The target was a DUF2442 domain-containing protein from Comamonadaceae, and the sequence used may represent a single domain of it. Its site spanned helices, strands and loops, combining a nonpolar helical patch bordered by arginines with a stretch rich in acidic side chains.

Target sequence: MTAGQSTITAVTALADGVLQLTFADGETVRVDVKPIIGRHPTLRELADPAVFSRAAVGEWGGTVTWGADALELAADNLRARAAQ

The starting design was a minibinder of 93 residues: PSVKELAEAFRRVFSGPPSKEDYEALIKAARENGLEKLANALENILNTLPLEEVKEAFIEAFLKHRKEIREAFKKRGAYELYLKVLSAYPFNQ

The predicted pose of the binder on its target:
Amino acid sequence: MTAGQSTITAVTALADGVLQLTFADGETVRVDVKPIIGRHPTLRELADPAVFSRAAVGEWGGTVTWGADALELAADNLRARAAQ
Amino acid sequence: PSVKELAEAFRRVFSGPPSKEDYEALIKAARENGLEKLANALENILNTLPLEEVKEAFIEAFLKHRKEIREAFKKRGAYELYLKVLSAYPFNQ
Repeated sequence: MTAGQSTITAVTALADGVLQLTFADGETVRVDVKPIIGRHPTLRELADPAVFSRAAVGEWGGTVTWGADALELAADNLRARAAQ
Repeated sequence: PSVKELAEAFRRVFSGPPSKEDYEALIKAARENGLEKLANALENILNTLPLEEVKEAFIEAFLKHRKEIREAFKKRGAYELYLKVLSAYPFNQ
């Protein structure tokens, strides 16, 4: 059985490219997304703290979004990275 | 030609070491789903880069065209499939 989509209920942008995420089951994690930002030119805007600080929960809690969905990262990926 | 085939084609490219046929299937699926600009960009990448560089370029093309891809899935009521494609993106490599 697929465990289903991780669902984010809250996001806070912290310093140094770190997101703090709360999931529907109450778990709270911190994930460093700098490696992803640094790998992909399309994501480069997220290196700007003014842009990064606007992180918001996307539709159905399935993503973290920036710029009215201009950029997004999947909740499942963020949760998987946090577990490492 | 369905958005489900498109999602599977993306996931095959993102999740494993893709074959040339996996890349070609994604190009075909993109074109069949009306994503002509994406398909043309992917075809150019496959025809011009060494095979070992193609996957990363396909990922960048996905990110660059992401809004159009997302809208293609949403029009078909398939936003959950889009989320699975996005989550297959090799975030942890």

All structures and binding effects described here were computed by a model, and none was measured in an experiment.

The binder's fourth helix ran from target R39, H40 and T42 toward target D69 and E72. Its fifth helix crossed target W60, G62 and A74, and its C-terminal loop lay against target I36, N77, L78 and R81. A script chose the substitutions, and each mutant was built on and compared with the best design so far, called the reference.

With Y79R+S87Q, both in the fifth helix, predicted binding was weaker. Binder Y79 had rested against target E59 and W60, and arginine kept the W60 contact while forming a salt bridge to E59. Binder Q87 retained the backbone hydrogen bond to target N77 and added a hydrogen bond to target D76, but binder P90 lost its backbone bond to target R39. The new polar contacts apparently did not repay what was given up, and the starting design remained the reference.

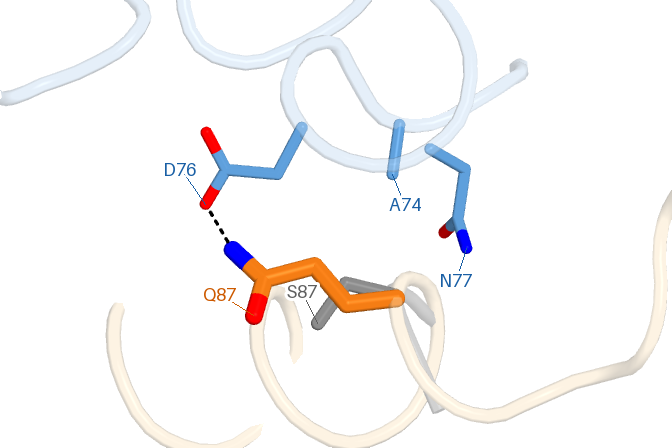
S87Q beside target A74, D76 and N77, with the old side chain in gray, the new one in orange and target residues in blue. Dashes in these pictures mark polar contacts in a single prediction; some don't hold up in repeat predictions, and the text doesn't count them.

R66V+A72V, in the fourth helix, raised predicted affinity. Binder R66 had formed a salt bridge with target E72 and hydrogen bonds to the backbone of target D69 and A70, whereas valine only grazed target A70 and E72. Binder R70 took over a bond to the D69 backbone, and binder position 72 had no lasting target contact in either form. A long, charged side chain is costly to desolvate and immobilize, which may be why R66 was dispensable, although neither substitution was tested alone. Both were carried forward.

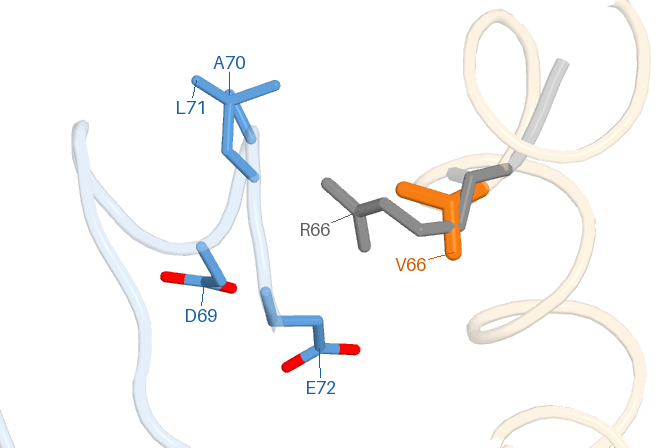
R66V with target D69, A70, L71 and E72.

The mutant A41S+E60D was more likely to bind, by the model, and became the reference. Binder position 41, in the third helix, stayed off the interface. In the fourth helix, D60 preserved the glutamate's contacts with target P41 and T42 and added a hydrogen bond from its own backbone to T42, while binder Y89 lost its bond to target H40. The shorter acid may have let the helix sit closer to T42, but a contribution from the serine could not be excluded.

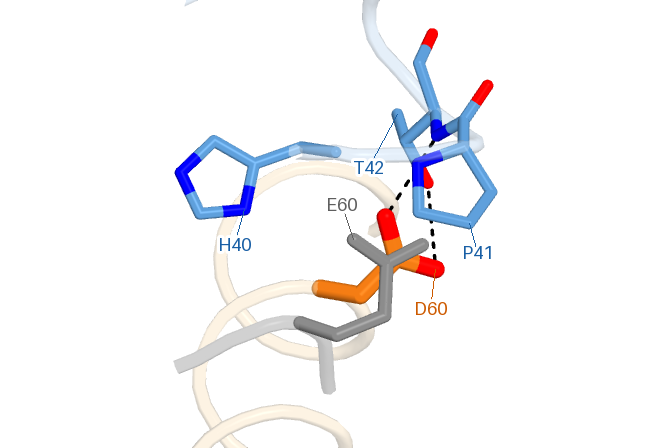
E60D with target H40, P41 and T42.

L63I+K67R, in the fourth helix, made predicted binding much weaker and was discarded. Isoleucine met target H40, T42 and L43 just as leucine had. Binder K67 had only brushed the target, while arginine hydrogen-bonded to the backbone of target G67 and A68. Binder D60, however, lost its packing against target P41 and T42 and the bond from its own backbone. Either the β-branched isoleucine or the newly engaged arginine may have shifted the helix.

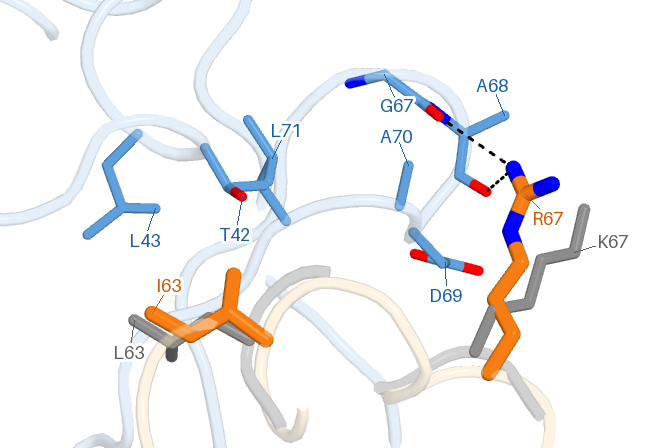
L63I+K67R among target T42, L43 and G67 through L71.

A25E left predicted affinity about where it was. This position in the binder's second helix held no stable contact with the target as alanine or as glutamate. Hydrogen bonds came and went elsewhere in the interface without a net effect, and the substitution was not kept.

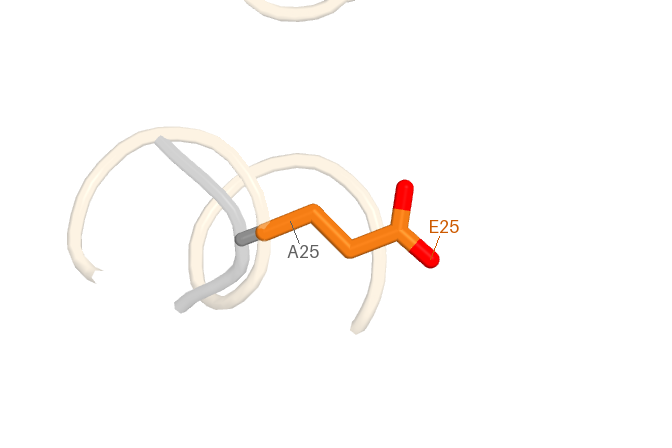
A25E, with no target residue near enough to be drawn.

For F10Q+R76A+V85L, predicted binding was stronger, and all three entered the reference. The positions lay in the binder's first, fourth and fifth helices, and none engaged the target before or after. The terminal loop nevertheless adjusted: binder Y89 and N92 gained hydrogen bonds to target N77, and binder F91 traded contact with target L78 for target H40. An indirect effect through the binder's fold was plausible, but it could not be assigned to any one substitution.

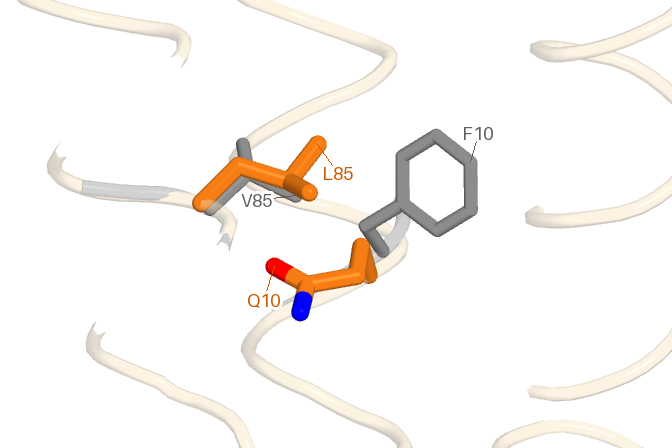
F10Q and V85L, with no target residue within drawing range.

Predicted affinity for L83I+N92K fell, so the reference stood. In the fifth helix, isoleucine touched target G62 as leucine had. In the loop, binder N92 had hydrogen-bonded to the side chain and backbone of target N77, whereas lysine merely lay against that residue. The loss of a short amide, able both to donate and to accept hydrogen bonds, offered one explanation. Branching at binder position 83 may also have mattered, since nearby binder Y79 and E80 lost contact with target E59 and W60, respectively.

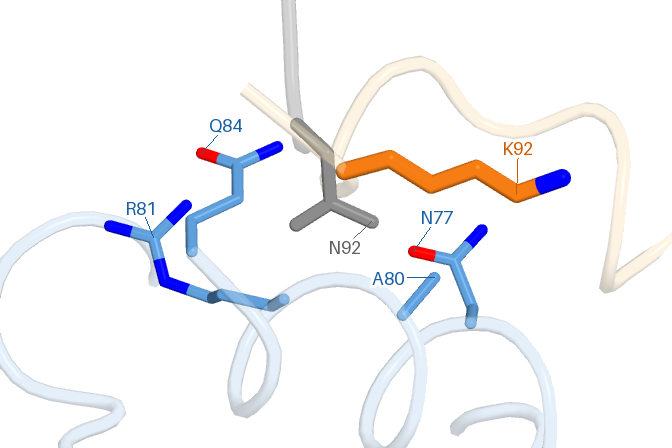
N92K with target N77, A80, R81 and Q84.

The single substitution V66I gave weaker predicted binding and was dropped. Both side chains made only glancing contact with target D69 through E72, while farther away binder E80 left target W60 for target M1 and binder N92 parted from target A80. The local contacts did not explain why an extra methylene group was unfavorable.

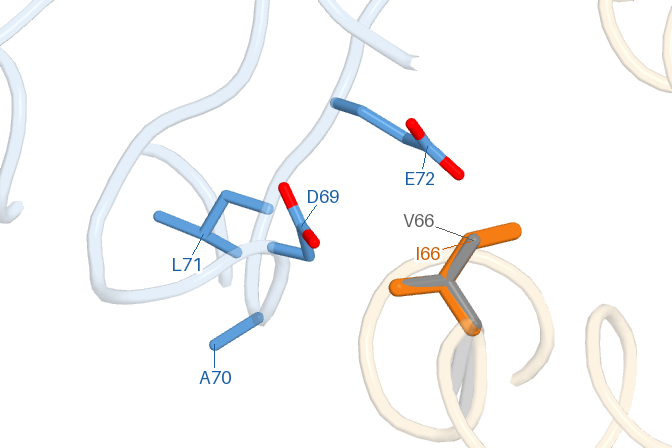
V66I alongside target D69, A70, L71 and E72.

With A88L, at the end of the fifth helix, predicted affinity rose sharply, and the mutant became the reference. Alanine had made no lasting target contact, and leucine did little more than brush target N77. Elsewhere, binder E56 gained a hydrogen bond to target H40, binder D60 recovered its backbone bond to target T42, and binder V66 settled against target E72, although some contacts of binder E80 and F91 disappeared. Leucine may have improved the binder's internal packing and thereby the seating of the fourth helix, since its direct contact seemed too slight for so large an effect.

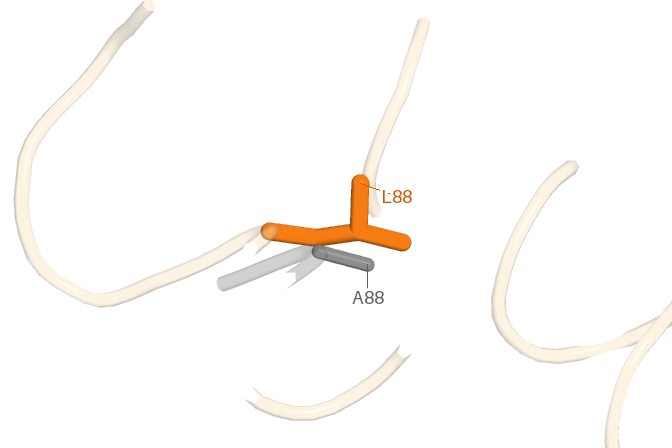
A88L, with no target residue close enough to appear.

F91Q, in the terminal loop, made the design far less likely to bind, by the model, and was rejected. The phenyl ring had lain among target V31, V33, I36, N77, L78 and R81, a largely hydrophobic pocket. Glutamine reached only N77, and neighboring binder P90 lost its hold on target I36 and L73. A side-chain hydrogen bond to N77 appeared to be poor compensation for that buried nonpolar surface.

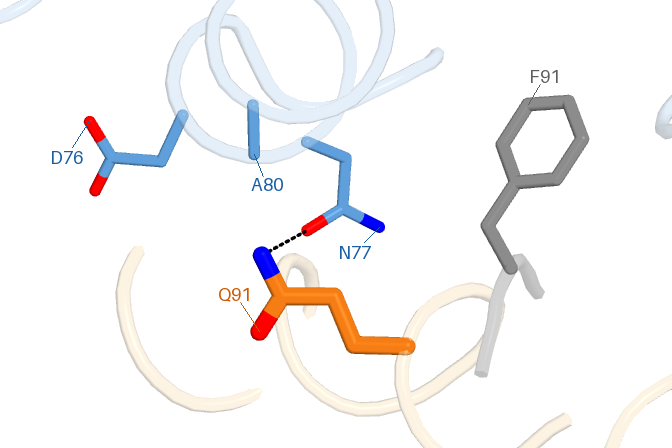
F91Q with target D76, N77 and A80, the old binder superimposed on the new pose.

The pair Y79K+P90N gave much weaker predicted binding and was not retained. Lysine kept the tyrosine's contact with target W60 but not with target E59, despite their opposite charges. Binder P90 had touched target I36 and L73, and asparagine held only L73. On either side of it, binder Y89 lost its backbone bond to target N77 and binder F91 lost target V31. This suggested that the rigid proline had organized the loop, though the lysine may have shared in the cost.

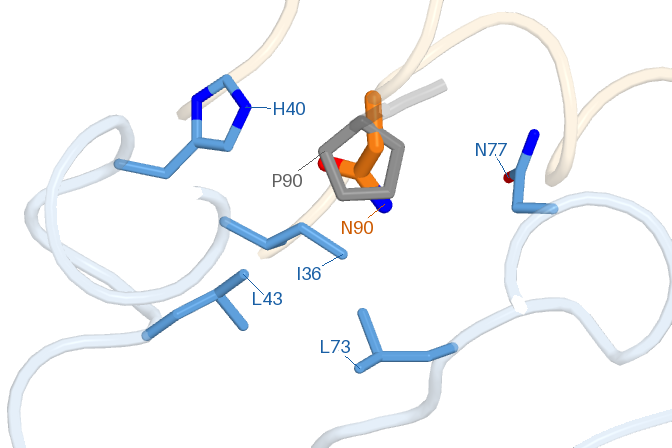
P90N with target I36, H40, L43, L73 and N77.

L88F+F91S lowered predicted affinity, leaving the reference unchanged. Binder F88 skimmed target N77 as leucine had, while S91 gave up all the ring's pocket contacts and made a backbone hydrogen bond to target R81. Binder P90 and N92 also formed new bonds to R81. These may have softened the loss, which was smaller than with F91Q, but the part played by F88 was unresolved.

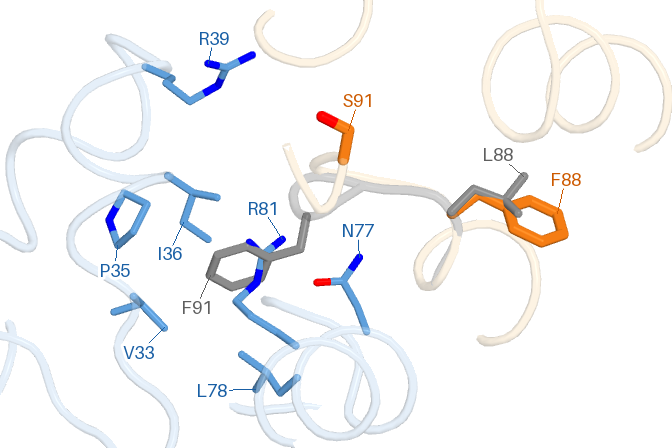
L88F+F91S with target V33, P35, I36, R39, N77, L78 and R81.

When Y79F+S87F+L88F placed three phenylalanines in the fifth helix, predicted affinity fell steeply. Binder F79 kept the contacts with target E59 and W60, F87 added packing against target D76 and N77, and F88 lost the leucine's light touch on N77. Hydrogen bonds vanished from binder E56 and from the backbones of binder D60 and Y89. Extra bulk at position 87 or 88 may have unseated the binder, and the mutant was set aside.

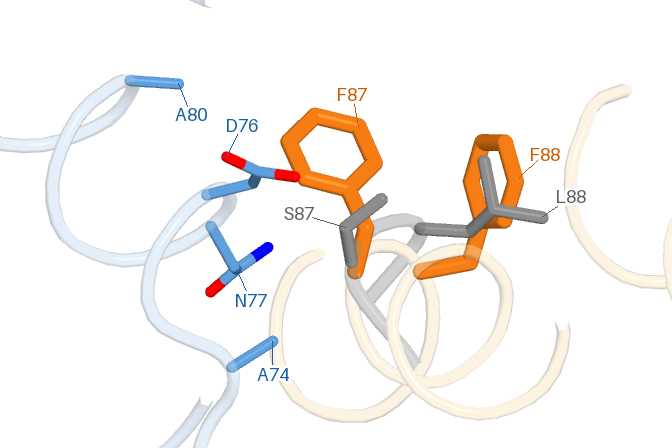
S87F and L88F near target A74, D76, N77 and A80.

The mutant D60V+Y79R was far less likely to bind, by the model, and went no further. Binder D60 had been hydrogen-bonded to both the side chain and the backbone of target T42. Valine, whose side chain cannot form such bonds, retained only a contact with target H40. Binder R79 touched target W60 but this time made no salt bridge to target E59. The broken network at T42 was the likeliest cause, although arginine at position 79 had also figured in an earlier decline.

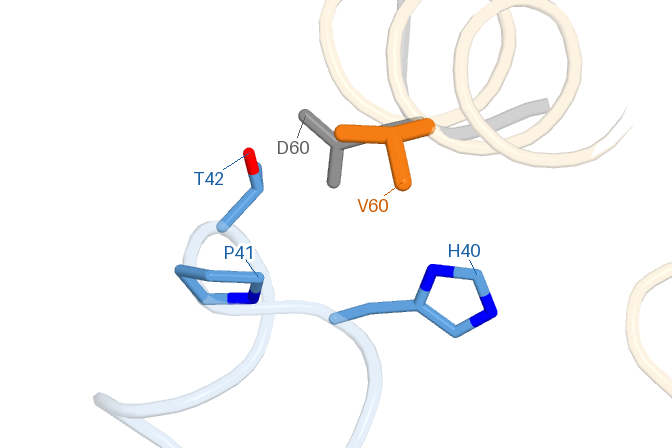
D60V beside target H40, P41 and T42.

After E56M, in the fourth helix, predicted binding was essentially unchanged. Glutamate had formed a salt bridge with target R39 and a hydrogen bond with target H40, and methionine lay against the same residues instead. Packing apparently served as well as polar pairing here, which also argued against the H40 bond as the main source of the gain from A88L. The reference kept E56.

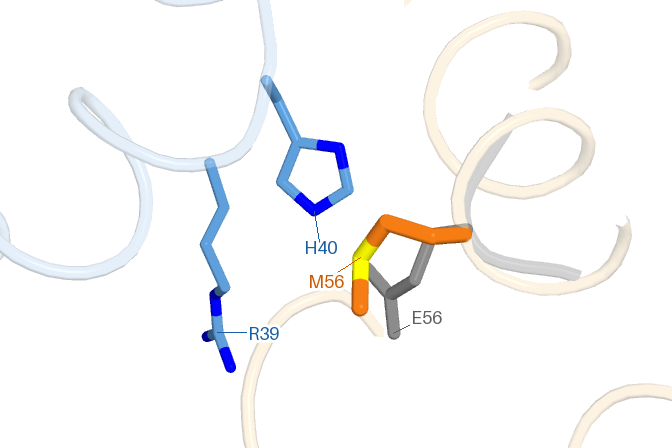
E56M with target R39 and H40.

Y79F alone had no appreciable effect on predicted affinity and was not adopted. Either ring rested against target E59 and W60, so the tyrosine hydroxyl seemed dispensable. The result pointed to S87F, L88F or their combination as the source of the loss in the mutant with three new phenylalanines.

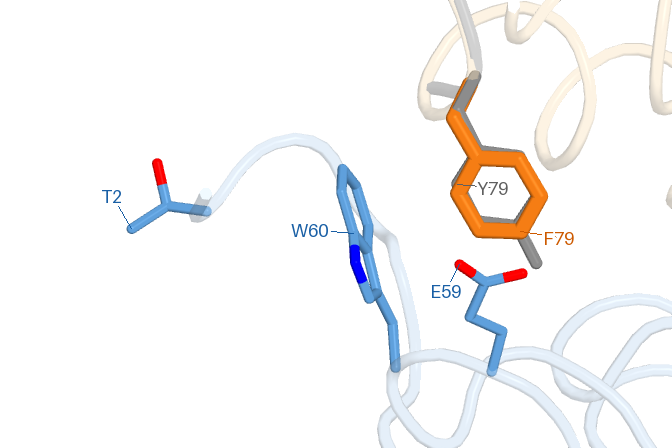
Y79F with target T2, E59 and W60.

With Y89F, in the terminal loop, the design was about as likely to bind, by the model, and the reference stayed as it was. Both residues hydrogen-bonded to target N77 through their backbone, an interaction that had no need of the hydroxyl.

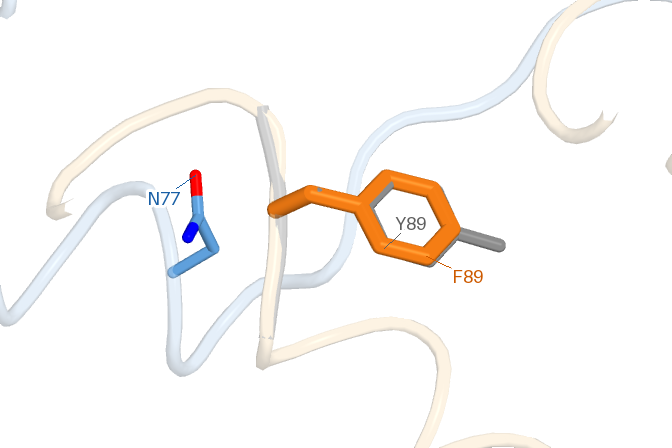
Y89F next to target N77.

E80S+L83A+F91Y made predicted binding much weaker and was not carried forward. Binder position 80 had no persistent target contact in either form, while alanine at 83 gave up target G62 and only grazed target A74. Binder Y91 kept target I36 and N77 but lost V31, V33, L78 and R81. A hydroxyl is costly to bury without a partner and may have kept the ring out of the pocket, though the shortened side chain at 83 could also have contributed.

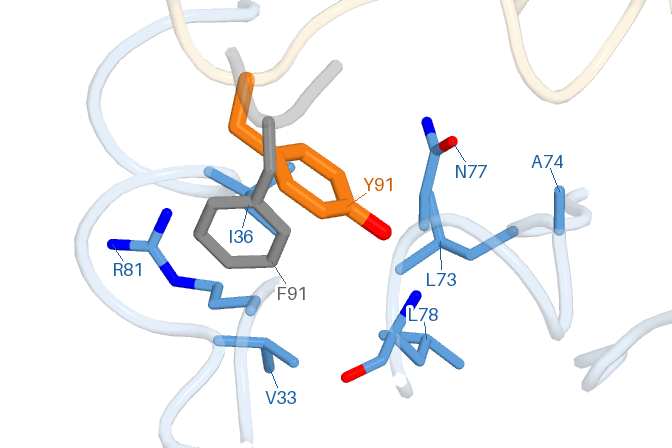
F91Y with target V33, I36, L73, A74, N77, L78 and R81.

The best design overall was the reference established by A88L, which carried F10Q+A41S+E60D+R66V+A72V+R76A+V85L+A88L. Its predicted binding was far stronger than that of the starting design, and its interface was modelled with confidence.

Final sequence: PSVKELAEAQRRVFSGPPSKEDYEALIKAARENGLEKLANSLENILNTLPLEEVKEAFIDAFLKHVKEIREVFKKAGAYELYLKLLSLYPFNQ

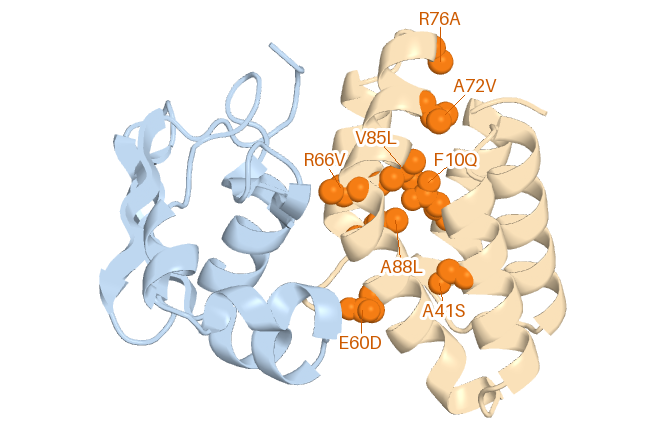
The whole final complex, with the target in pale blue, the binder in pale orange and the side chains that differ from the start as orange spheres.

The predictions favored a binder with a hydrophobic anchor and a polar one. The first was phenylalanine at binder position 91, in the pocket around target V31, V33, I36 and L78, supported by proline at 90 and by backbone hydrogen bonds to target N77. The second was an acid at binder position 60, aspartate in the best design, bonded to target T42, with binder L63 against target H40, T42 and L43. Binder R70, K74, Y82 and L86, which were never varied, covered the acidic region around target E59 and E72.

Away from the anchors, the model preferred valine to isoleucine at binder position 66 and strongly preferred leucine to alanine at 88, despite their modest target contacts. It accepted tyrosine or phenylalanine at 79 and 89, and glutamate or methionine at 56. The clearest thing to avoid was glutamine at 91. On the less certain evidence of combined substitutions, the predictions also disfavored serine or tyrosine there, asparagine at 90, valine at 60, a positive charge at 79, phenylalanine at 87 or 88, and the pairs L63I+K67R and L83I+N92K. New polar contacts did not rescue predicted affinity when an anchor was loosened.